# Reshaping a minibinder against Gelidium glutaredoxin

The target is glutaredoxin from Gelidium.

Target sequence: MNIDNIINNYAIVIFIKGEASNPKCIYSVKVIDILNELNVPYKAINILCSPGMKEELKTYSNWPTIPQIYIDGEFIGGVDIITEMYYKKELQEILEVLLNS

Starting binder: PPPSKGEALRRLLIEFLRTSAPGYREKHPEKFARLVERIEALEDSDDFDALDDLDDEAFEIARRA

A model of the two together, with the target as the first chain:
Amino acid sequence: MNIDNIINNYAIVIFIKGEASNPKCIYSVKVIDILNELNVPYKAINILCSPGMKEELKTYSNWPTIPQIYIDGEFIGGVDIITEMYYKKELQEILEVLLNS
Amino acid sequence: PPPSKGEALRRLLIEFLRTSAPGYREKHPEKFARLVERIEALEDSDDFDALDDLDDEAFEIARRA
Repeated sequence: MNIDNIINNYAIVIFIKGEASNPKCIYSVKVIDILNELNVPYKAINILCSPGMKEELKTYSNWPTIPQIYIDGEFIGGVDIITEMYYKKELQEILEVLLNS
Repeated sequence: PPPSKGEALRRLLIEFLRTSAPGYREKHPEKFARLVERIEALEDSDDFDALDDLDDEAFEIARRA
């Protein structure tokens, strides 16, 4: 898998369990719900389609959990970080700047 | 002190279950309580694989409810 290529071809990339239309774990559902509430475009990659992708992502980001969220080519965090940023309105501010620039 | 990553993740999982599986909670209160206890019993350690497994289990319960 070429993580660098994926995260640099889309403004928002999420690595989740399942598809955006059919997530397969609660943490993935939470991230999708947040992004859908904000009505922003994102690329969802299903880590269940490739053996070893979960471990490659953990090594790449030095982050122990799935899902993982990347914005403008940079690792932002997992479900805990994204949820906190959403409640503090910090995520909305970042995405507004990114998508309106 | 602020919650650890493990504690933050466990709290998110339990809160989702309580809001998204009310039918399961009503129909199977003892199994629901045991699932919550298993999540809460995870120590704040590098046991994220166990938490990942509980996330998968909780999702299946919420989906079927």

All structures and binding effects here are computed rather than measured, and may be mistaken.

## Helix 1 and its neighbours in helix 4

Q: Binder Leu12, in helix 1, rests against the target's Val79, Asp80 and Thr83. Can Leu12Tyr be regarded as beneficial for target engagement?

A: No, it is predicted to be strongly detrimental, and the binder no longer has a reliable modelled placement. The long, rigid tyrosine probably cannot fit where leucine did.

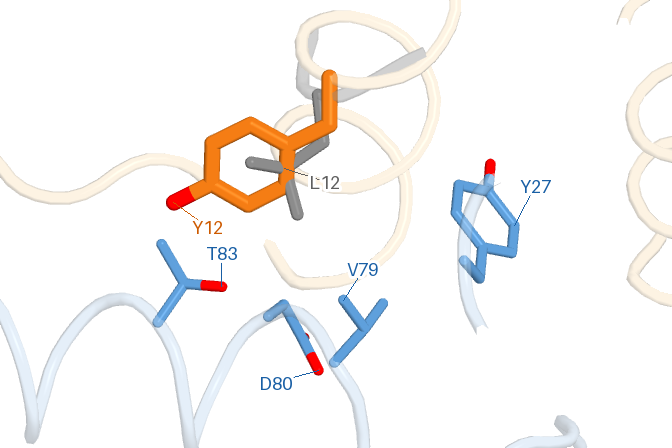
Leu12Tyr beside target Tyr27, Val79, Asp80 and Thr83, with the old side chain gray, the new one orange and target residues blue. Here and below, any dashes link polar atoms that lie close in one sampled model; the text goes by what most predictions agree on, which may be fewer bonds.

Q: Say we engineer Leu13Ile, Asp55Met and Ala58Val into the starting binder. Leu13 touches target Ile26 and Tyr27. In helix 4, Asp55 lies against target Cys25, Ile26 and Tyr27, hydrogen bonding to the backbone of the latter pair, while Ala58 grazes Ile26. Gain, loss, or no real change?

A: A large predicted loss, again without a trustworthy pose. Methionine cannot replace aspartate's hydrogen bonds, which makes it a suspect, but this step cannot separate the mutations.

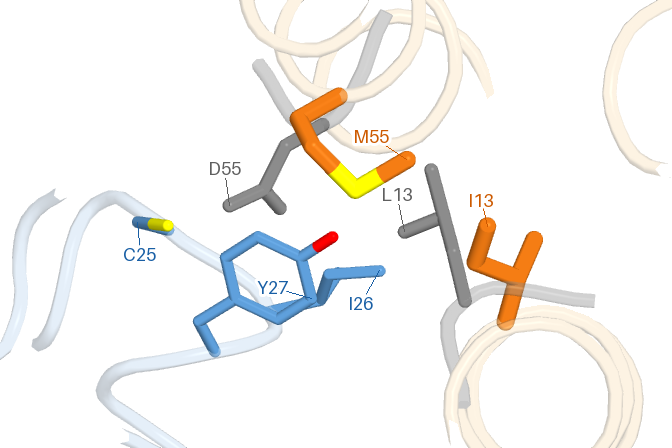
Asp55Met and Leu13Ile near target Cys25, Ile26 and Tyr27.

Q: Would you expect Leu12Thr, a smaller side chain facing target Val79, Asp80 and Thr83, to destabilise the complex?

A: Yes, the complex is likely destabilised. Thr12 touches target Tyr27 instead of those residues, and binder Leu51 loses its own contact with Tyr27. Threonine seems too short and polar to cover this surface.

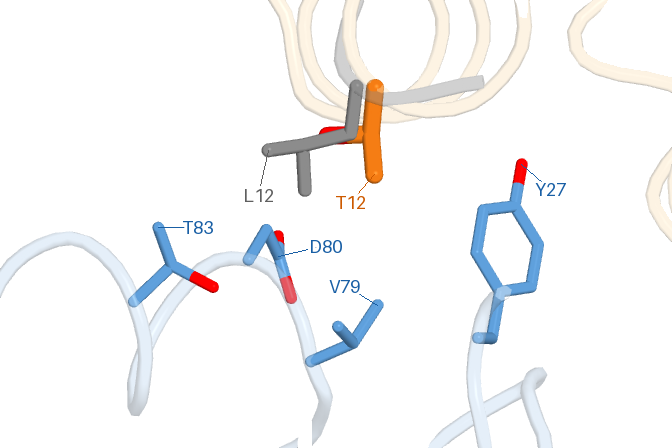
Leu12Thr with target Tyr27, Val79, Asp80 and Thr83.

Q: Binder Ala8 just brushes target Asp80, and Leu51 leans on target Tyr27. Are Ala8Ile and Leu51His together beneficial?

A: No, the pair is predicted to be detrimental. Ile8 reaches target Asp80 and Glu84, and His51 hydrogen bonds to Tyr27. Helix 1 also rearranges its contacts, with binder Leu9 losing its backbone hydrogen bond to Tyr27 and its contact with Asp80. These exchanges do not clearly explain the decline.

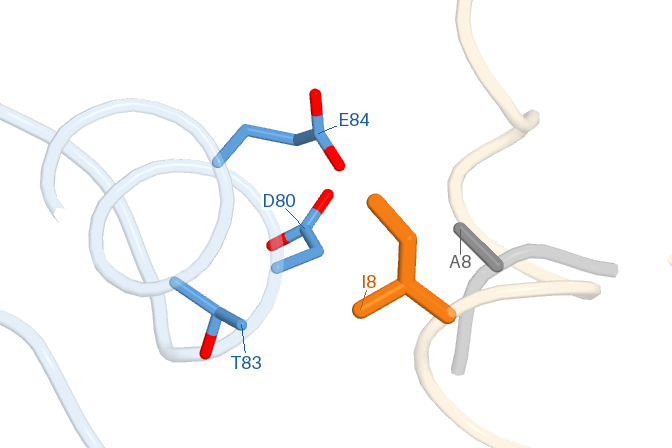
Ala8Ile near target Asp80, Thr83 and Glu84.

Q: Say we give the starting binder Leu12Ile, Phe16Tyr and Leu51His. Leu12 meets target Val79, Asp80 and Thr83, Phe16 covers Ile26 and Val29, and Leu51 touches Tyr27. Gain, loss, or no real change?

A: A predicted gain, making this the best design so far, with all three mutations carried forward. Ile12 nestles among target Tyr27, Lys30 and Val79, Tyr16 keeps phenylalanine's partners, and His51 only skims Tyr27. Binder Lys5 trades target Pro64 for a hydrogen bond with Thr65.

Isoleucine may suit this site because it stays hydrophobic while placing its bulk closer to the helix, though no single mutation can claim the credit. Binder Leu9 loses the same contacts as in the previous step, so those are apparently expendable.

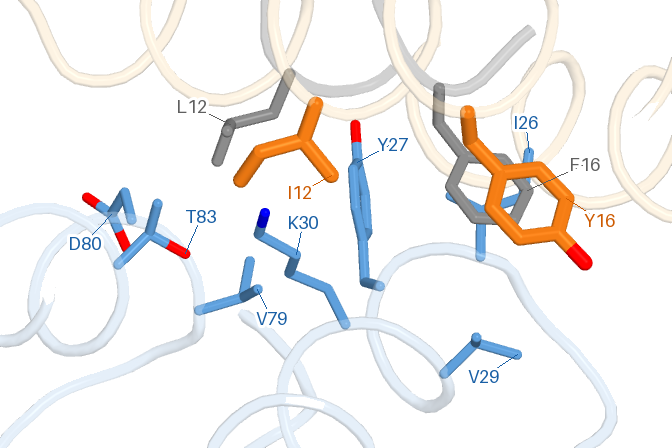
Leu12Ile and Phe16Tyr among target Ile26, Tyr27, Val29, Lys30, Val79, Asp80 and Thr83.

## The C-terminus and position 12

Q: The binder's last residue, Ala65, has no lasting contact with the target. Would you expect Ala65Ser to destabilise the complex?

A: No, the complex is likely stabilised, and Ser65 joins the best design so far. Serine stays clear of the target too, so the contacts offer no explanation.

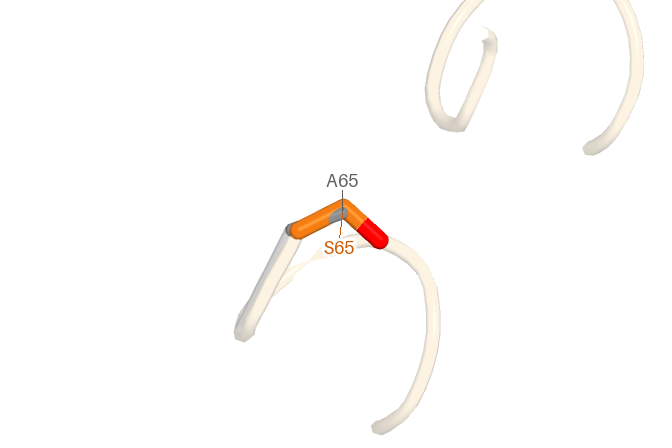
Ala65Ser, with no target residue close enough to draw.

Q: Binder Ile12 now sits against target Tyr27, Lys30 and Val79. Can Ile12Thr be regarded as beneficial?

A: No, it is predicted to be highly detrimental. Thr12 keeps Tyr27 and Lys30 but lets go of Val79. Binder Lys5 loses its hydrogen bond to target Thr65 and its salt bridge to Asp80, and binder Glu15 loses a salt bridge to Lys30.

Threonine branches like isoleucine, so branching alone is evidently not enough. Both threonine variants miss Val79, suggesting that a longer nonpolar side chain helps seat helix 1.

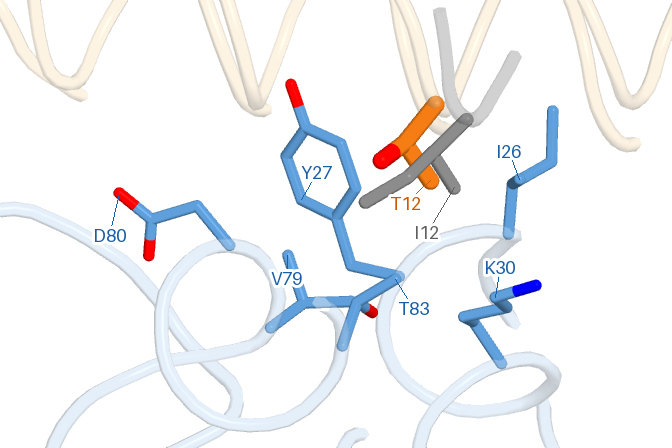
Ile12Thr with target Ile26, Tyr27, Lys30, Val79, Asp80 and Thr83.

## Helix 4 and the target backbone

Q: Say we introduce Phe48Leu and Ala58Gly. Binder Phe48 lies over the target loop at Pro64 and Thr65, and Ala58 has only glancing contact with Ile26. Gain, loss, or no real change?

A: A large predicted loss, with no dependable binding pose. Leucine gives up a flat ring of the kind that often stacks well on proline, and glycine tends to loosen a helix. Either or both could be responsible.

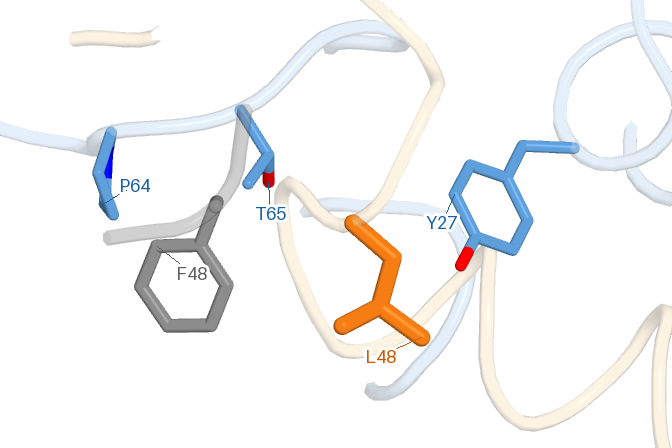
Phe48Leu, overlaid on the earlier design's pose, near target Tyr27, Pro64 and Thr65.

Q: Binder Asp55 sits against target Cys25, Ile26 and Tyr27, hydrogen bonding to the Ile26 and Tyr27 backbone. Would you expect Asp55Glu to destabilise the complex?

A: Yes, the complex is likely destabilised, and severely. Glu55 has the same neighbours and still bonds to Ile26, but the hydrogen bond to Tyr27 disappears. Binder Tyr16 and Phe59 also lose touch with target Val29.

The charge is unchanged, which points to geometry. Backbone NH groups at the start of a helix have little freedom to move, and an extra methylene probably puts the carboxylate out of register with them.

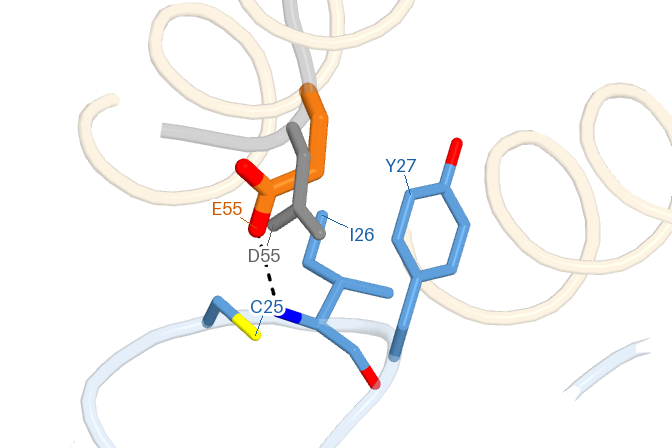
Asp55Glu beside target Cys25, Ile26 and Tyr27.

Q: With binder Phe48 on target Pro64 and Thr65, and Asp55 bonded to the Ile26 and Tyr27 backbone, is combining Phe48Tyr and Asp55Asn beneficial?

A: No, it is predicted to be detrimental. Tyr48 retains the loop contacts, but Asn55 holds only Ile26, and binder Tyr16 and Phe59 again part from target Val29. Binder Asp52 gains a salt bridge to target Lys17, apparently without making up the difference.

Asparagine has aspartate's length but lacks its charge and swaps an acceptor oxygen for a donor group. That could explain the loss, although Tyr48 may contribute.

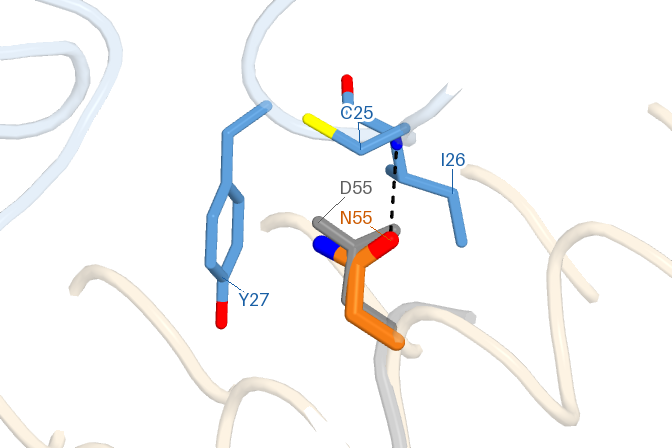
Asp55Asn beside target Cys25, Ile26 and Tyr27.

## The outer surface and the far end of helix 4

Q: Say we add Arg10Val and Glu60Gln, at binder positions with no persistent target contact. Gain, loss, or no real change?

A: A predicted gain, and both mutations enter the best design so far. Neither new residue engages the target. Binder Phe59 loses target Val29, and binder Arg63 approaches the similarly charged target Lys24, so the contacts do not account for the improvement. An effect on the binder's own fold is possible.

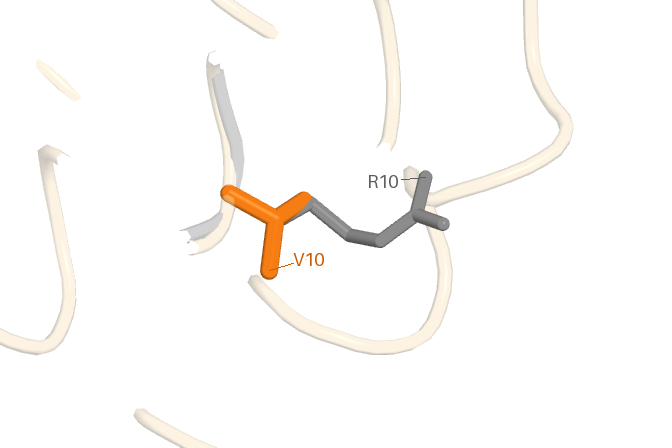
Arg10Val, with no target residue within drawing range.

Q: Binder Phe59 covers target Lys24, Cys25 and Ile26. Would you expect Phe59Leu to destabilise the complex?

A: No, stability likely stays about the same, and the mutation is not kept. Leu59 touches the same residues, while binder Arg63 gains hydrogen bonds to target Asn22 and the Pro23 backbone. Hydrophobic cover seems sufficient here, with or without a ring.

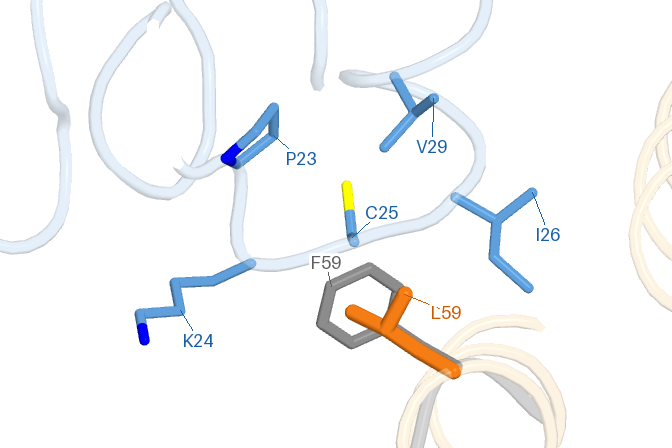
Phe59Leu with target Pro23, Lys24, Cys25, Ile26 and Val29.

Q: Can Phe59Leu, over target Lys24, Cys25 and Ile26, be regarded as beneficial when paired with Ala62Ile, at a binder position that makes no regular target contact?

A: No, the combination is predicted to be detrimental. Leu59 keeps its partners and Ile62 finds none. Binder Ala8 leaves target Asp80, although Ile12 gains Thr83, and Glu15 and Arg63 hydrogen bond to target Tyr87 and Asn22 respectively. Leu59 alone was tolerated, so adding Ile62 appears to tip the balance, for reasons the contacts leave unclear.

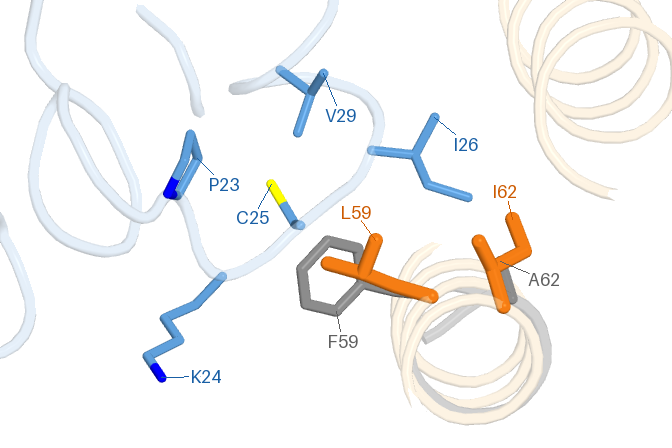
Phe59Leu and Ala62Ile near target Pro23, Lys24, Cys25, Ile26 and Val29.

## The edges of the interface

Q: Binder Ala8 rests against target Asp80 in the best design so far. Say we make Ala8Ile alone. Gain, loss, or no real change?

A: No real change is predicted, so alanine stays. Ile8 adds contact with target Glu84, as does binder Pro3. Laying nonpolar groups against an acidic surface probably earns little.

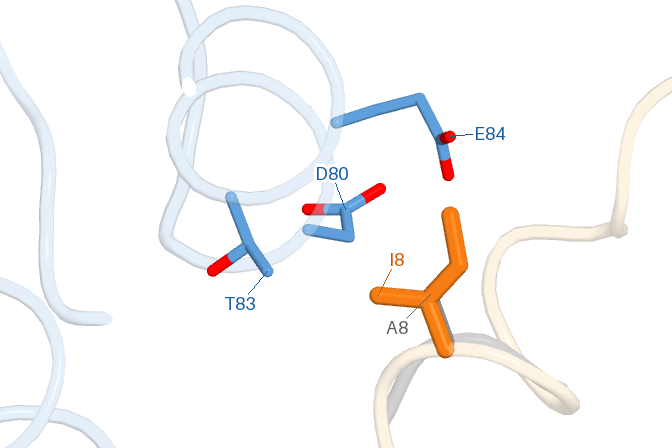
Ala8Ile facing target Asp80, Thr83 and Glu84.

Q: Would you expect Ala62Ile by itself, where the binder's alanine stands clear of the target, to destabilise the complex?

A: No, stability is likely about unchanged, and alanine is retained. Ile62 makes no lasting target contact either. Phe59Leu and Ala62Ile are thus each tolerated alone but unfavourable together, perhaps because these positions, about a helical turn apart, affect each other's packing.

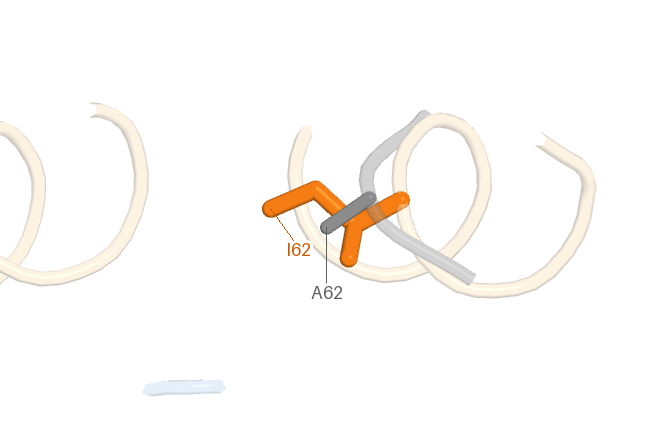
Ala62Ile, with no target residue near enough to show.

Q: Binder Lys5 lies along target Trp63, hydrogen bonds to Thr65 and forms a salt bridge with Asp80. Glu37, in helix 3, does not engage the target, and Phe59 covers Lys24, Cys25 and Ile26. Are Lys5Ala, Glu37Ala and Phe59Leu together beneficial?

A: No, they are predicted to be detrimental. Ala5 only grazes Asp80, Ala37 remains out of contact, and Leu59 behaves as it did alone. The lost lysine interactions are the likeliest cause, though this step does not isolate them.

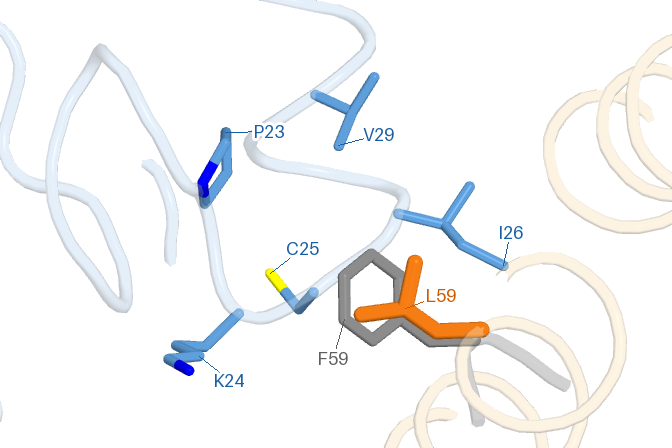
Phe59Leu alongside target Pro23, Lys24, Cys25, Ile26 and Val29.

Q: Say we make only Lys5Ala, replacing the binder side chain that spans target Trp63, Thr65 and Asp80. Gain, loss, or no real change?

A: A predicted loss, so lysine stays. Ala5 retains just a faint contact with Asp80, and this mutation alone could account for the previous result. Lysine probably suits the site because its carbon chain can lie against tryptophan while its charged tip reaches polar partners.

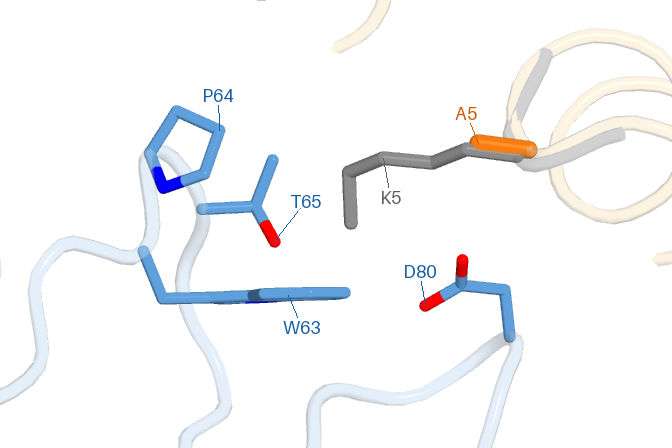
Lys5Ala with target Trp63, Pro64, Thr65 and Asp80.

## What the target wants from a binder

The best design overall carries Arg10Val, Leu12Ile, Phe16Tyr, Leu51His, Glu60Gln and Ala65Ser. It is predicted to bind far better than the starting design, with a confidently modelled interface.

Final binder: PPPSKGEALVRILIEYLRTSAPGYREKHPEKFARLVERIEALEDSDDFDAHDDLDDEAFQIARRS

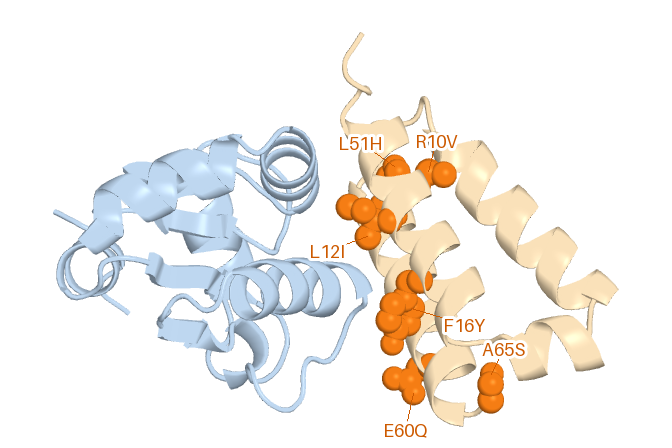
The final complex, with the target pale blue, the binder pale orange and side chains that differ from the start as orange spheres.

The predictions favour a binder that surrounds target Ile26 and Tyr27. From helix 1, Leu9, Leu13 and an aromatic residue at 16 provide hydrophobic cover. Position 12 does best with a medium-sized nonpolar side chain that reaches target Val79, and Lys5 ties the helix to target Trp63, Thr65 and Asp80.

In helix 4, the predictions favour aspartate at 55, whose length and charge appear matched to the target's Ile26 and Tyr27 backbone. Position 59 accepts phenylalanine or leucine. The best design also keeps Phe48 over target Pro64 and Thr65, and Asp52 paired with target Lys54, though neither was tested alone.

The predictions argue against tyrosine or threonine at binder position 12, alanine at 5, and combining Leu59 with Ile62, while extra bulk at 8 brings no benefit. Above all, they discourage replacing Asp55: every variant that did so fared worse, even the one that only swapped in glutamate.